The target was an ankyrin repeat protein from Mesangiospermae.

Target sequence: MSHHQATSFTAPSPPQTLKPDDYIHSPVHFAVVLRDHSRLSKLVSSLPKLADPNRILTETDSLLQEKIADQISSLLDRRDVPFRETPLHLSVRLNDAVSAKLLSAAGADVSLQNAAGWNPLQEALCRRNSEIALILLQQHHKSAWEKWKRRLPRLTSF

Starting minibinder sequence: MTEEEQKEIMREYGMSDEDYDEFMKHEEGKEFIAHILILIRQDDSEEMKEKIKKLVEEQKEELAKQ

Predicted structure:
């Protein structure tokens, strides 16, 4: 057995069927499972927007941006569902480019891994869904450069 | 796949050898090229090619801002 086989022996797979009740505690997951793009759009539209990193000049502004980023992640990047899938993973598995676009534009983290250790971009490439792969590629690489810019020192209360 | 083979493919998508070399200086750039090469192998249609060219141009602009 390989090293990977010891941790994922017979490789864990996502459930073949999606049971909407498994996702009801996460509003974003639930909207994606139901393919309810209107509900998803309303949910992501309610999120605050991160400011341009170049305009963050004070410790107070920096702390506010971290709080906003946490709000976004807490809604869009939950993995307390079967197979530790983010809503982006679900959109890939459902072949739902509309949900993938909405989630990506709202700032969903394309780098988070599911239980098999794959992120949504890797899943899209593996499934050969070039439309979704392109959407996620664009956001992933924009986000990589943006995260570097947002890595401001956390100025603790002191 | 060799660096020369990668450059040949990427030229068709709007990345000069100088652009390629500049991207390869950064981990983010290396990852981008790797992802693009995978996508190109999976979908070489003219529609996808135009979309990838736009993405390459956007990333060249992002790199230039560094």
């Amino acid at each position: 057995m390989s090293h990977h086989q010891a941790t994922s022996f017979t490789a864990p797979s996502p459930p073949q069927t999606l049971k909407p009740d498994d996702y009801i505690h996460s509003p974003v997951h639930f909207a994606v499972v139901l393919r309810d793009h209107s509900r998803l759009s309303k949910l992501v539209s309610s999120l605050p927007k991160l400011a341009d990193p170049n305009r963050i000049l004070t410790e107070t502004d920096s702390l506010l941006q971290e709080k906003i980023a946490d709000q976004i992640s807490s809604l869009l990047d939950r993995r307390d569902v079967p197979f530790r899938e983010t809503p982006l993973h679900l959109s890939v598995r459902l072949n739902d480019a509309v949900s993938a676009k909405l989630l990506s534009a709202a700032g969903a983290d394309v780098s988070l891994q599911n239980a098999a250790g794959w992120n949504p971009l890797q899943e899209a490439l593996c499934r050969r869904n070039s439309e979704i792969a392109l959407i996620l590629l664009q956001q992933h690489h924009k986000s990589a450069w943006e995260k570097w810019k947002r890595r401001l020192p956390r100025l603790t209360s002191f | 796949m060799t660096e020369e083979e990668q450059k040949e493919i990427m030229r068709e998508y709007g990345m000069s050898d100088e652009d390629y070399d500049e991207f390869m200086k950064h981990e983010e750039g290396k990852e981008f090229i790797a992802h693009i090469l995978i996508l190109i192998r999976q979908d070489d249609s003219e529609e996808m090619k135009e979309k990838i060219k736009k993405l390459v141009e956007e990333q060249k602009e992002e790199l230039a801002k560094q």

All structures and binding outcomes described here were computed predictions, and none was measured.

## Variant 1

L39M was predicted to bind worse than the starting design. Leu39, in the binder's third helix, had rested against the target's Ser130 and Leu134, whereas the methionine variant could not be placed reliably. A longer, more flexible side chain may have fitted this surface less well.

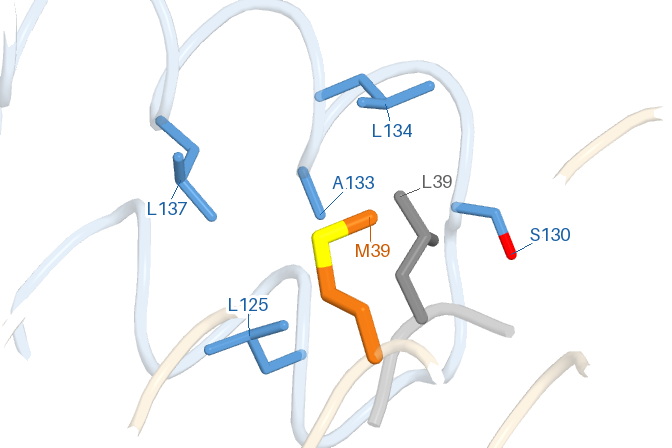
L39M is shown near Leu125, Ser130, Ala133, Leu134 and Leu137, with the old side chain gray, the new one orange and target residues blue. In every panel, a dashed line is a polar contact in that particular model; the text goes by what most predictions agree on, which may be fewer bonds.

## Variant 2

The predicted effect of E31Q/D43L was negative. The binder's Glu31 had hydrogen-bonded to the target's His140, but Gln31 only grazed His140 and His141. Loop residue Asp43 had hydrogen-bonded to the target's Ser130, which a leucine side chain cannot do, and Leu43 kept no lasting contact. Either loss could have been responsible.

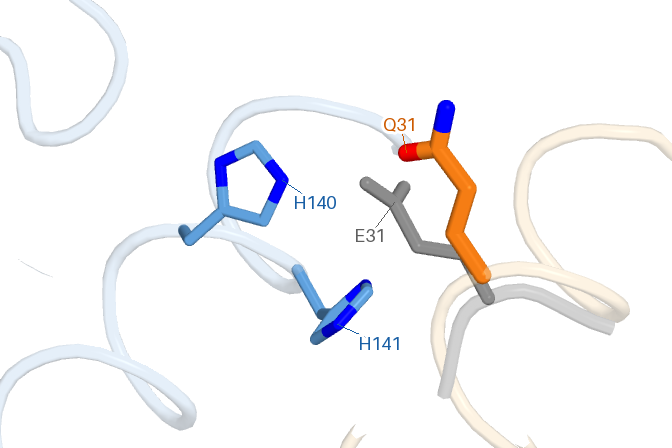
E31Q is shown with the target's His140 and His141.

## Variant 3

I38Y was expected to be a weaker binder. Ile38, in the third helix, had only brushed the target's Leu125, and with tyrosine the binding mode became uncertain. The ring was perhaps too bulky, although so faint an original contact offered little evidence.

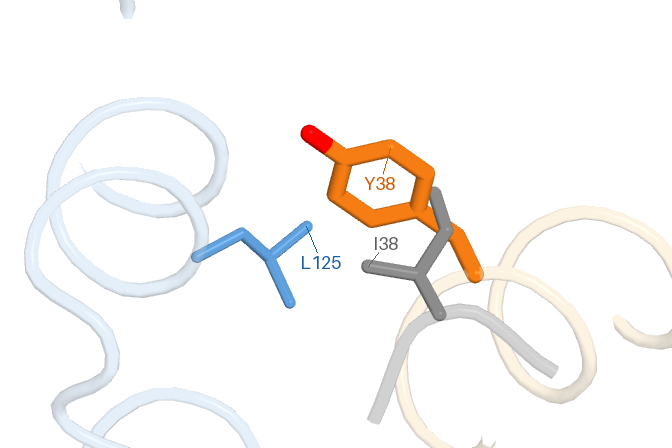
I38Y is shown beside the target's Leu125.

## Variant 4

K51W/L55I brought a large predicted loss. In the binder's fourth helix, Lys51 had lain against the target's Leu134 and Leu55 against Gln138. No dependable arrangement emerged for the variant, and the effects of the bulky tryptophan and the β-branched isoleucine could not be separated.

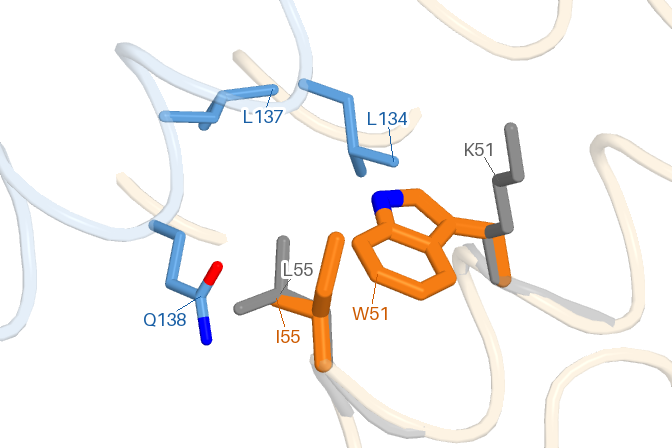
K51W/L55I is overlaid on the earlier design's pose, near the target's Leu134, Leu137 and Gln138.

## Variant 5

E62K was predicted to diminish binding. Glu62, in the fourth helix, had contacted the target's Trp145 while lying close to the like-charged Glu146. Reversing the charge might have relieved that repulsion, yet the variant lacked a well-defined position on the target, and the contacts did not reveal why.

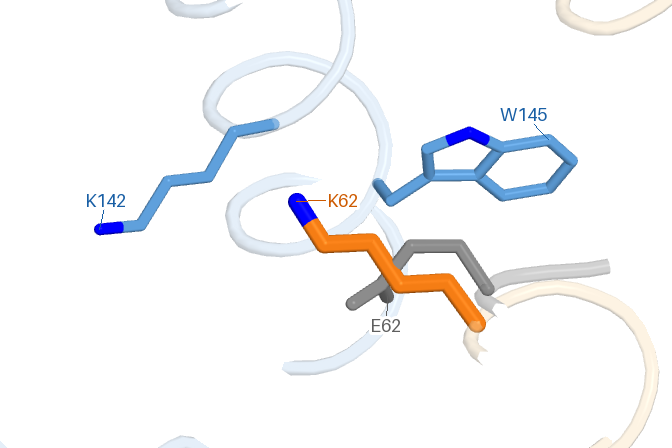
E62K is shown with the target's Lys142 and Trp145.

## Variant 6

Q42I produced a large predicted gain. Gln42, at the end of the third helix, had hydrogen-bonded to the backbone of the target's Leu125 and leaned on Arg128. Isoleucine gave up that bond but nestled against Leu125, Arg128 and Ser130, while the binder's Met48 gained contact with the target's Leu134. A snug nonpolar fit was apparently worth more than the hydrogen bond, and this variant became the best design so far.

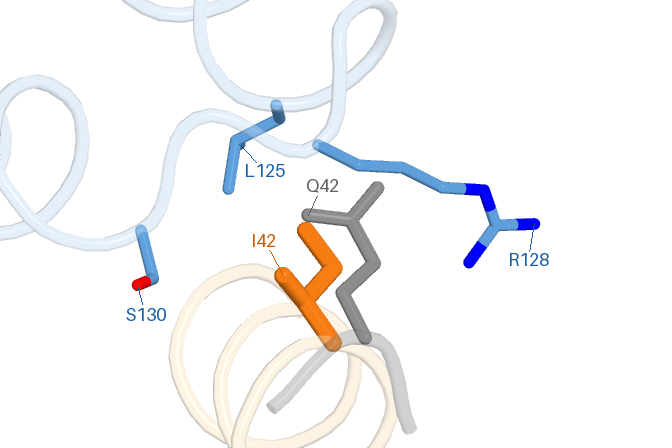
Q42I is shown among the target's Leu125, Arg128 and Ser130.

## Variant 7

Added to Q42I, E22K/I38E was predicted to boost binding. Position 22, in the second helix, made no persistent target contact with either side chain. Ile38 had by now settled against the target's Leu125, and glutamate retained that contact. The contacts thus explained neither the gain nor which mutation supplied it. Both were carried forward with Q42I in the best design so far.

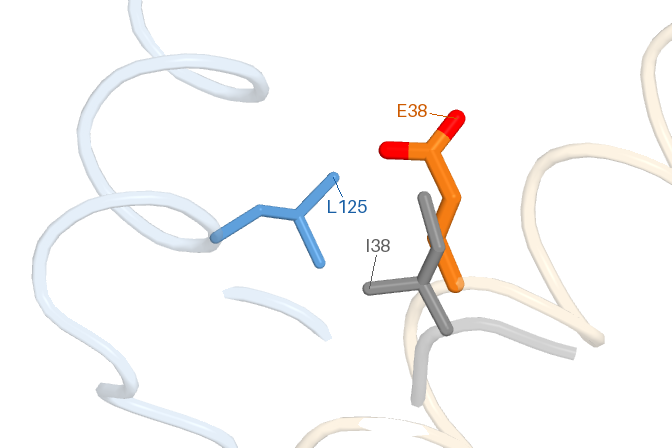
I38E is shown next to the target's Leu125.

## Variant 8

I42M was predicted to bind far worse. Methionine reached the same target residues as isoleucine, namely Leu125, Arg128 and Ser130, so no lost partner accounted for the drop. Its flexible, unbranched chain may have filled the space less snugly.

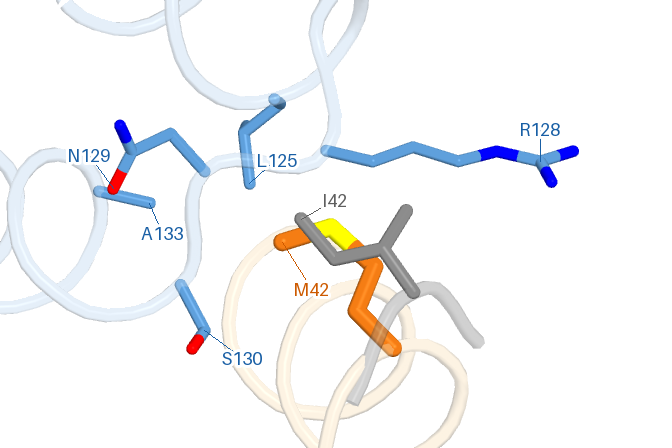
I42M is shown with the target's Leu125, Arg128, Asn129, Ser130 and Ala133.

## Variant 9

For I42L, the predicted effect was strongly negative. Leucine kept the contacts with the target's Leu125 and Arg128 but lost Ser130. Since leucine and isoleucine are isomers of similar hydrophobicity, the result suggested that shape mattered, particularly branching close to the backbone.

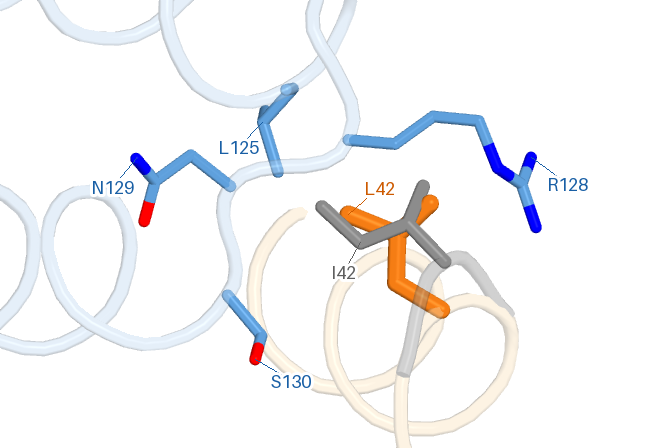
I42L is shown with the target's Leu125, Arg128, Asn129 and Ser130.

## Variant 10

K51M/K65Y was expected to be a weaker binder than the best design so far. Methionine preserved Lys51's contact with the target's Leu134, and Tyr65 just reached Lys149, where Lys65 had made no stable contact. Elsewhere, the binder's Phe23 and Glu28 gained contact with Trp145, and its Phe32 with Leu137, while its Leu39 lost Leu137. The added contacts brought no net benefit, and neither mutation could be singled out.

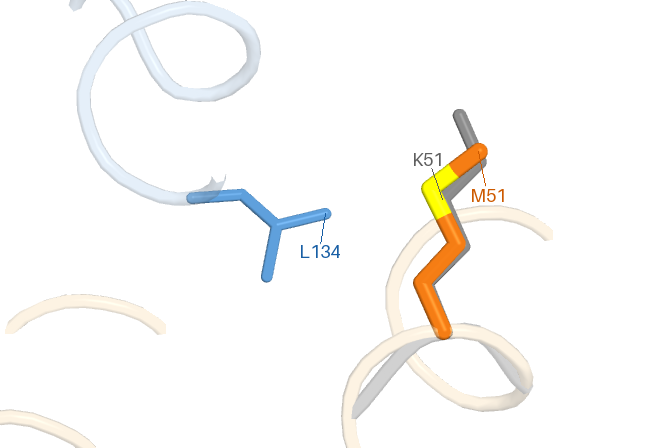
K51M is shown beside the target's Leu134, with the old binder overlaid on the new pose.

## Variant 11

A large predicted loss followed I42E. Where isoleucine had sat among the target's Leu125, Arg128 and Ser130, glutamate gave no trustworthy model of the complex. Any attraction to Arg128 presumably failed to compensate for the lost nonpolar packing.

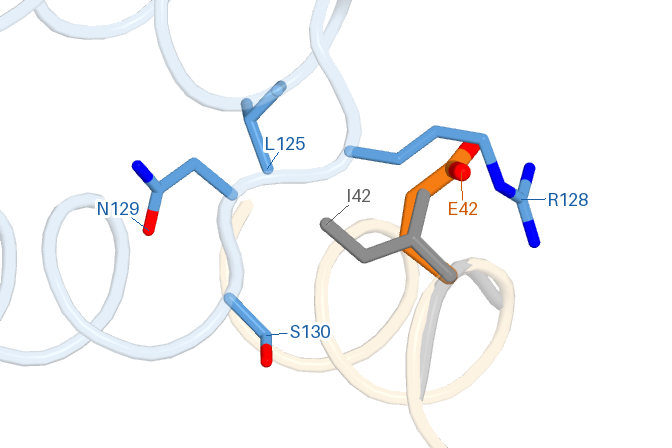
I42E is overlaid on the earlier design's pose, near the target's Leu125, Arg128, Asn129 and Ser130.

## Variant 12

L39M/L55E was predicted to diminish binding sharply. Like Leu39, Met39 touched the target's Ser130 and Leu134, but it exchanged Leu137 for Leu125 and Ala133. Glu55 kept the contact with Gln138 and added Leu137, bringing a charge near a nonpolar side chain. The binder also shifted, and its Met48 lost Leu134. L39M alone had been unfavorable in the starting design, but either mutation could have contributed here.

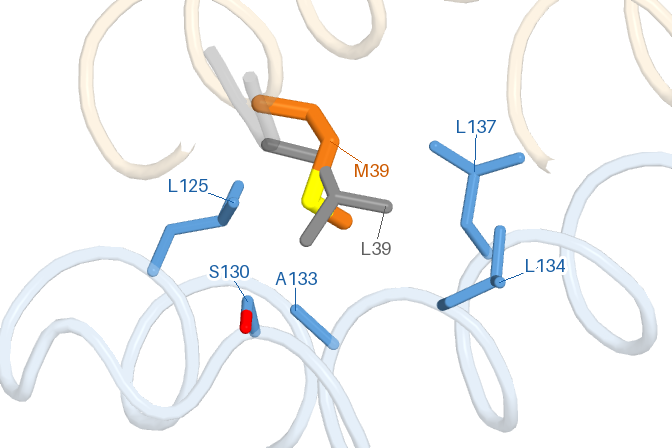
L39M is shown with the target's Leu125, Ser130, Ala133, Leu134 and Leu137.

## Variant 13

The reversion I42Q was expected to be a much weaker binder. Isoleucine's packing against the target's Leu125, Arg128 and Ser130 gave way to an uncertain binding mode. This suggested that the design still depended on Ile42 after E22K/I38E had been added.

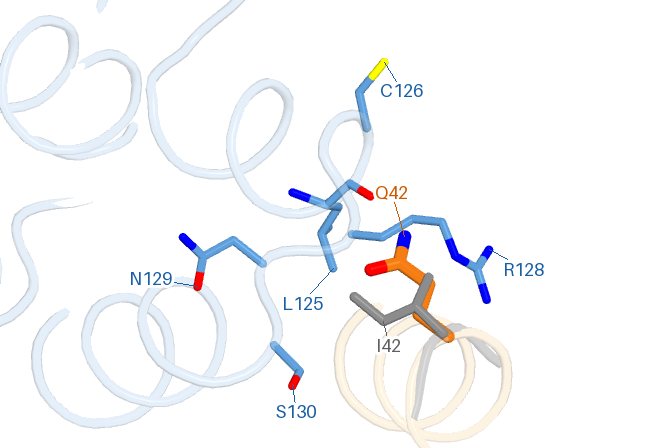
I42Q is overlaid on the earlier design's pose, near the target's Leu125, Cys126, Arg128, Asn129 and Ser130.

## Variant 14

E38Q left predicted binding essentially unchanged. Glutamine lay against the target's Leu125 just as glutamate had, implying that the negative charge was dispensable. The best design so far kept Glu38.

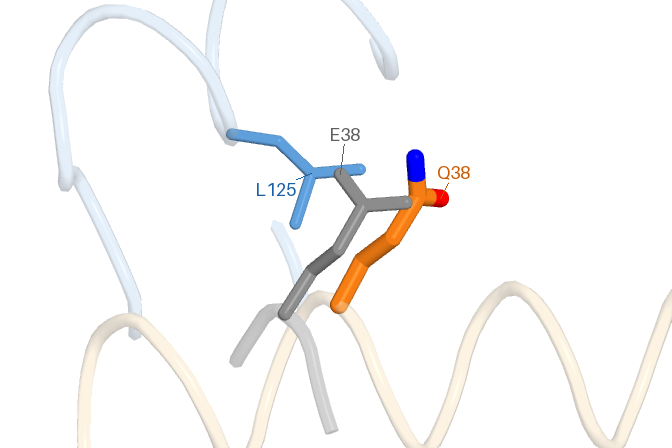
E38Q is shown beside the target's Leu125.

## Variant 15

The predicted effect of R41K was neutral. Arg41, in the third helix, had been close to the target's like-charged Arg128, and lysine made only glancing contact with it. The positive charge was conserved, which may explain why little changed. Arg41 was retained.

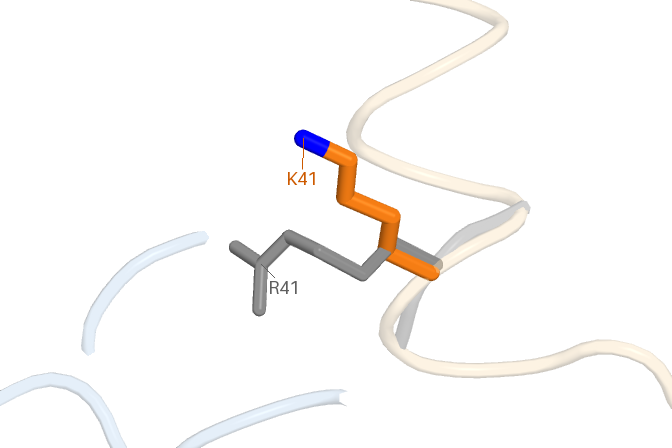
R41K is shown with the old binder overlaid on the new pose and no target residue close enough to be drawn.

## Variant 16

With L39N, the design was predicted to bind much worse. Leu39 had covered the target's Ser130, Leu134 and Leu137, whereas the asparagine variant could not be positioned with confidence. A small polar amide was probably a poor partner for the two target leucines.

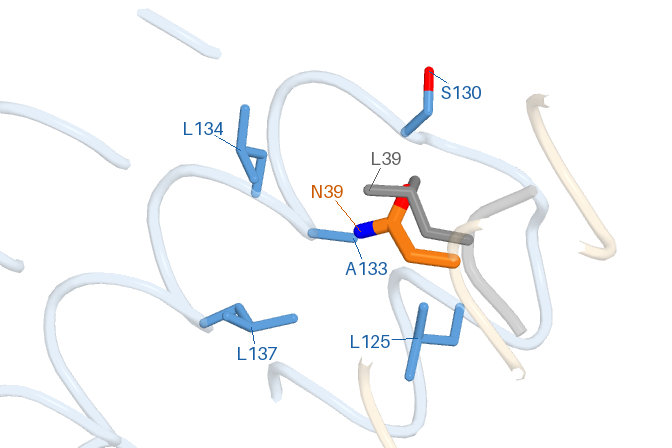
L39N is shown near the target's Leu125, Ser130, Ala133, Leu134 and Leu137.

## Variant 17

L55F was expected to be a stronger binder. Leu55 had touched only the target's Gln138, but phenylalanine extended across Leu134, Leu137, Gln138 and His141. The broad ring probably covered nonpolar surface that leucine could not reach, and the mutation was kept.

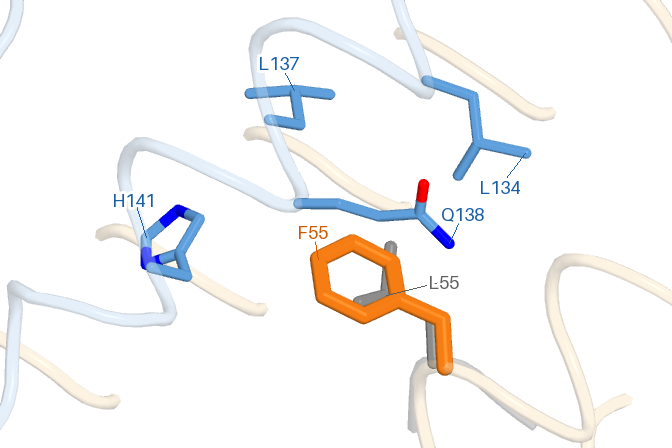
L55F is shown with the target's Leu134, Leu137, Gln138 and His141.

## What the predictions favored

The best design overall combined E22K/I38E/Q42I/L55F. It had a confidently modelled interface and was predicted to bind far better than the starting design.

Final sequence: MTEEEQKEIMREYGMSDEDYDKFMKHEEGKEFIAHILELIRIDDSEEMKEKIKKFVEEQKEELAKQ

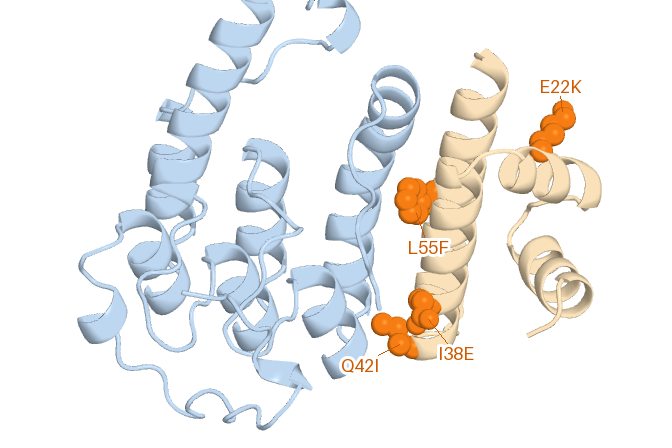
The final complex is shown with the target pale blue, the binder pale orange and the side chains that differ from the start as orange spheres.

The predictions favored well-fitted nonpolar side chains at three binder positions. Position 42 was best served by isoleucine against the target's Leu125, Arg128 and Ser130, with methionine, leucine, glutamate and glutamine all far behind. Position 39 preferred leucine to methionine or asparagine against Ser130 and Leu134. Position 55 benefited from phenylalanine spanning Leu134, Leu137, Gln138 and His141.

Around these, the final model held hydrogen bonds from the binder's Glu31 to His140, His35 to His141, Asp43 to Ser130, Gln59 to Trp145 and Glu28 to Trp148. Glu31 and Asp43 appeared worth keeping, although they were changed only together, and the other three were never varied. Position 38 accepted glutamate or glutamine, and position 41 arginine or lysine. The predictions argued against tyrosine at 38, lysine at 62 and both paired changes that replaced Lys51. Above all, they favored matching the target's shape, since added hydrophobicity or bulk alone was no guarantee of a predicted gain.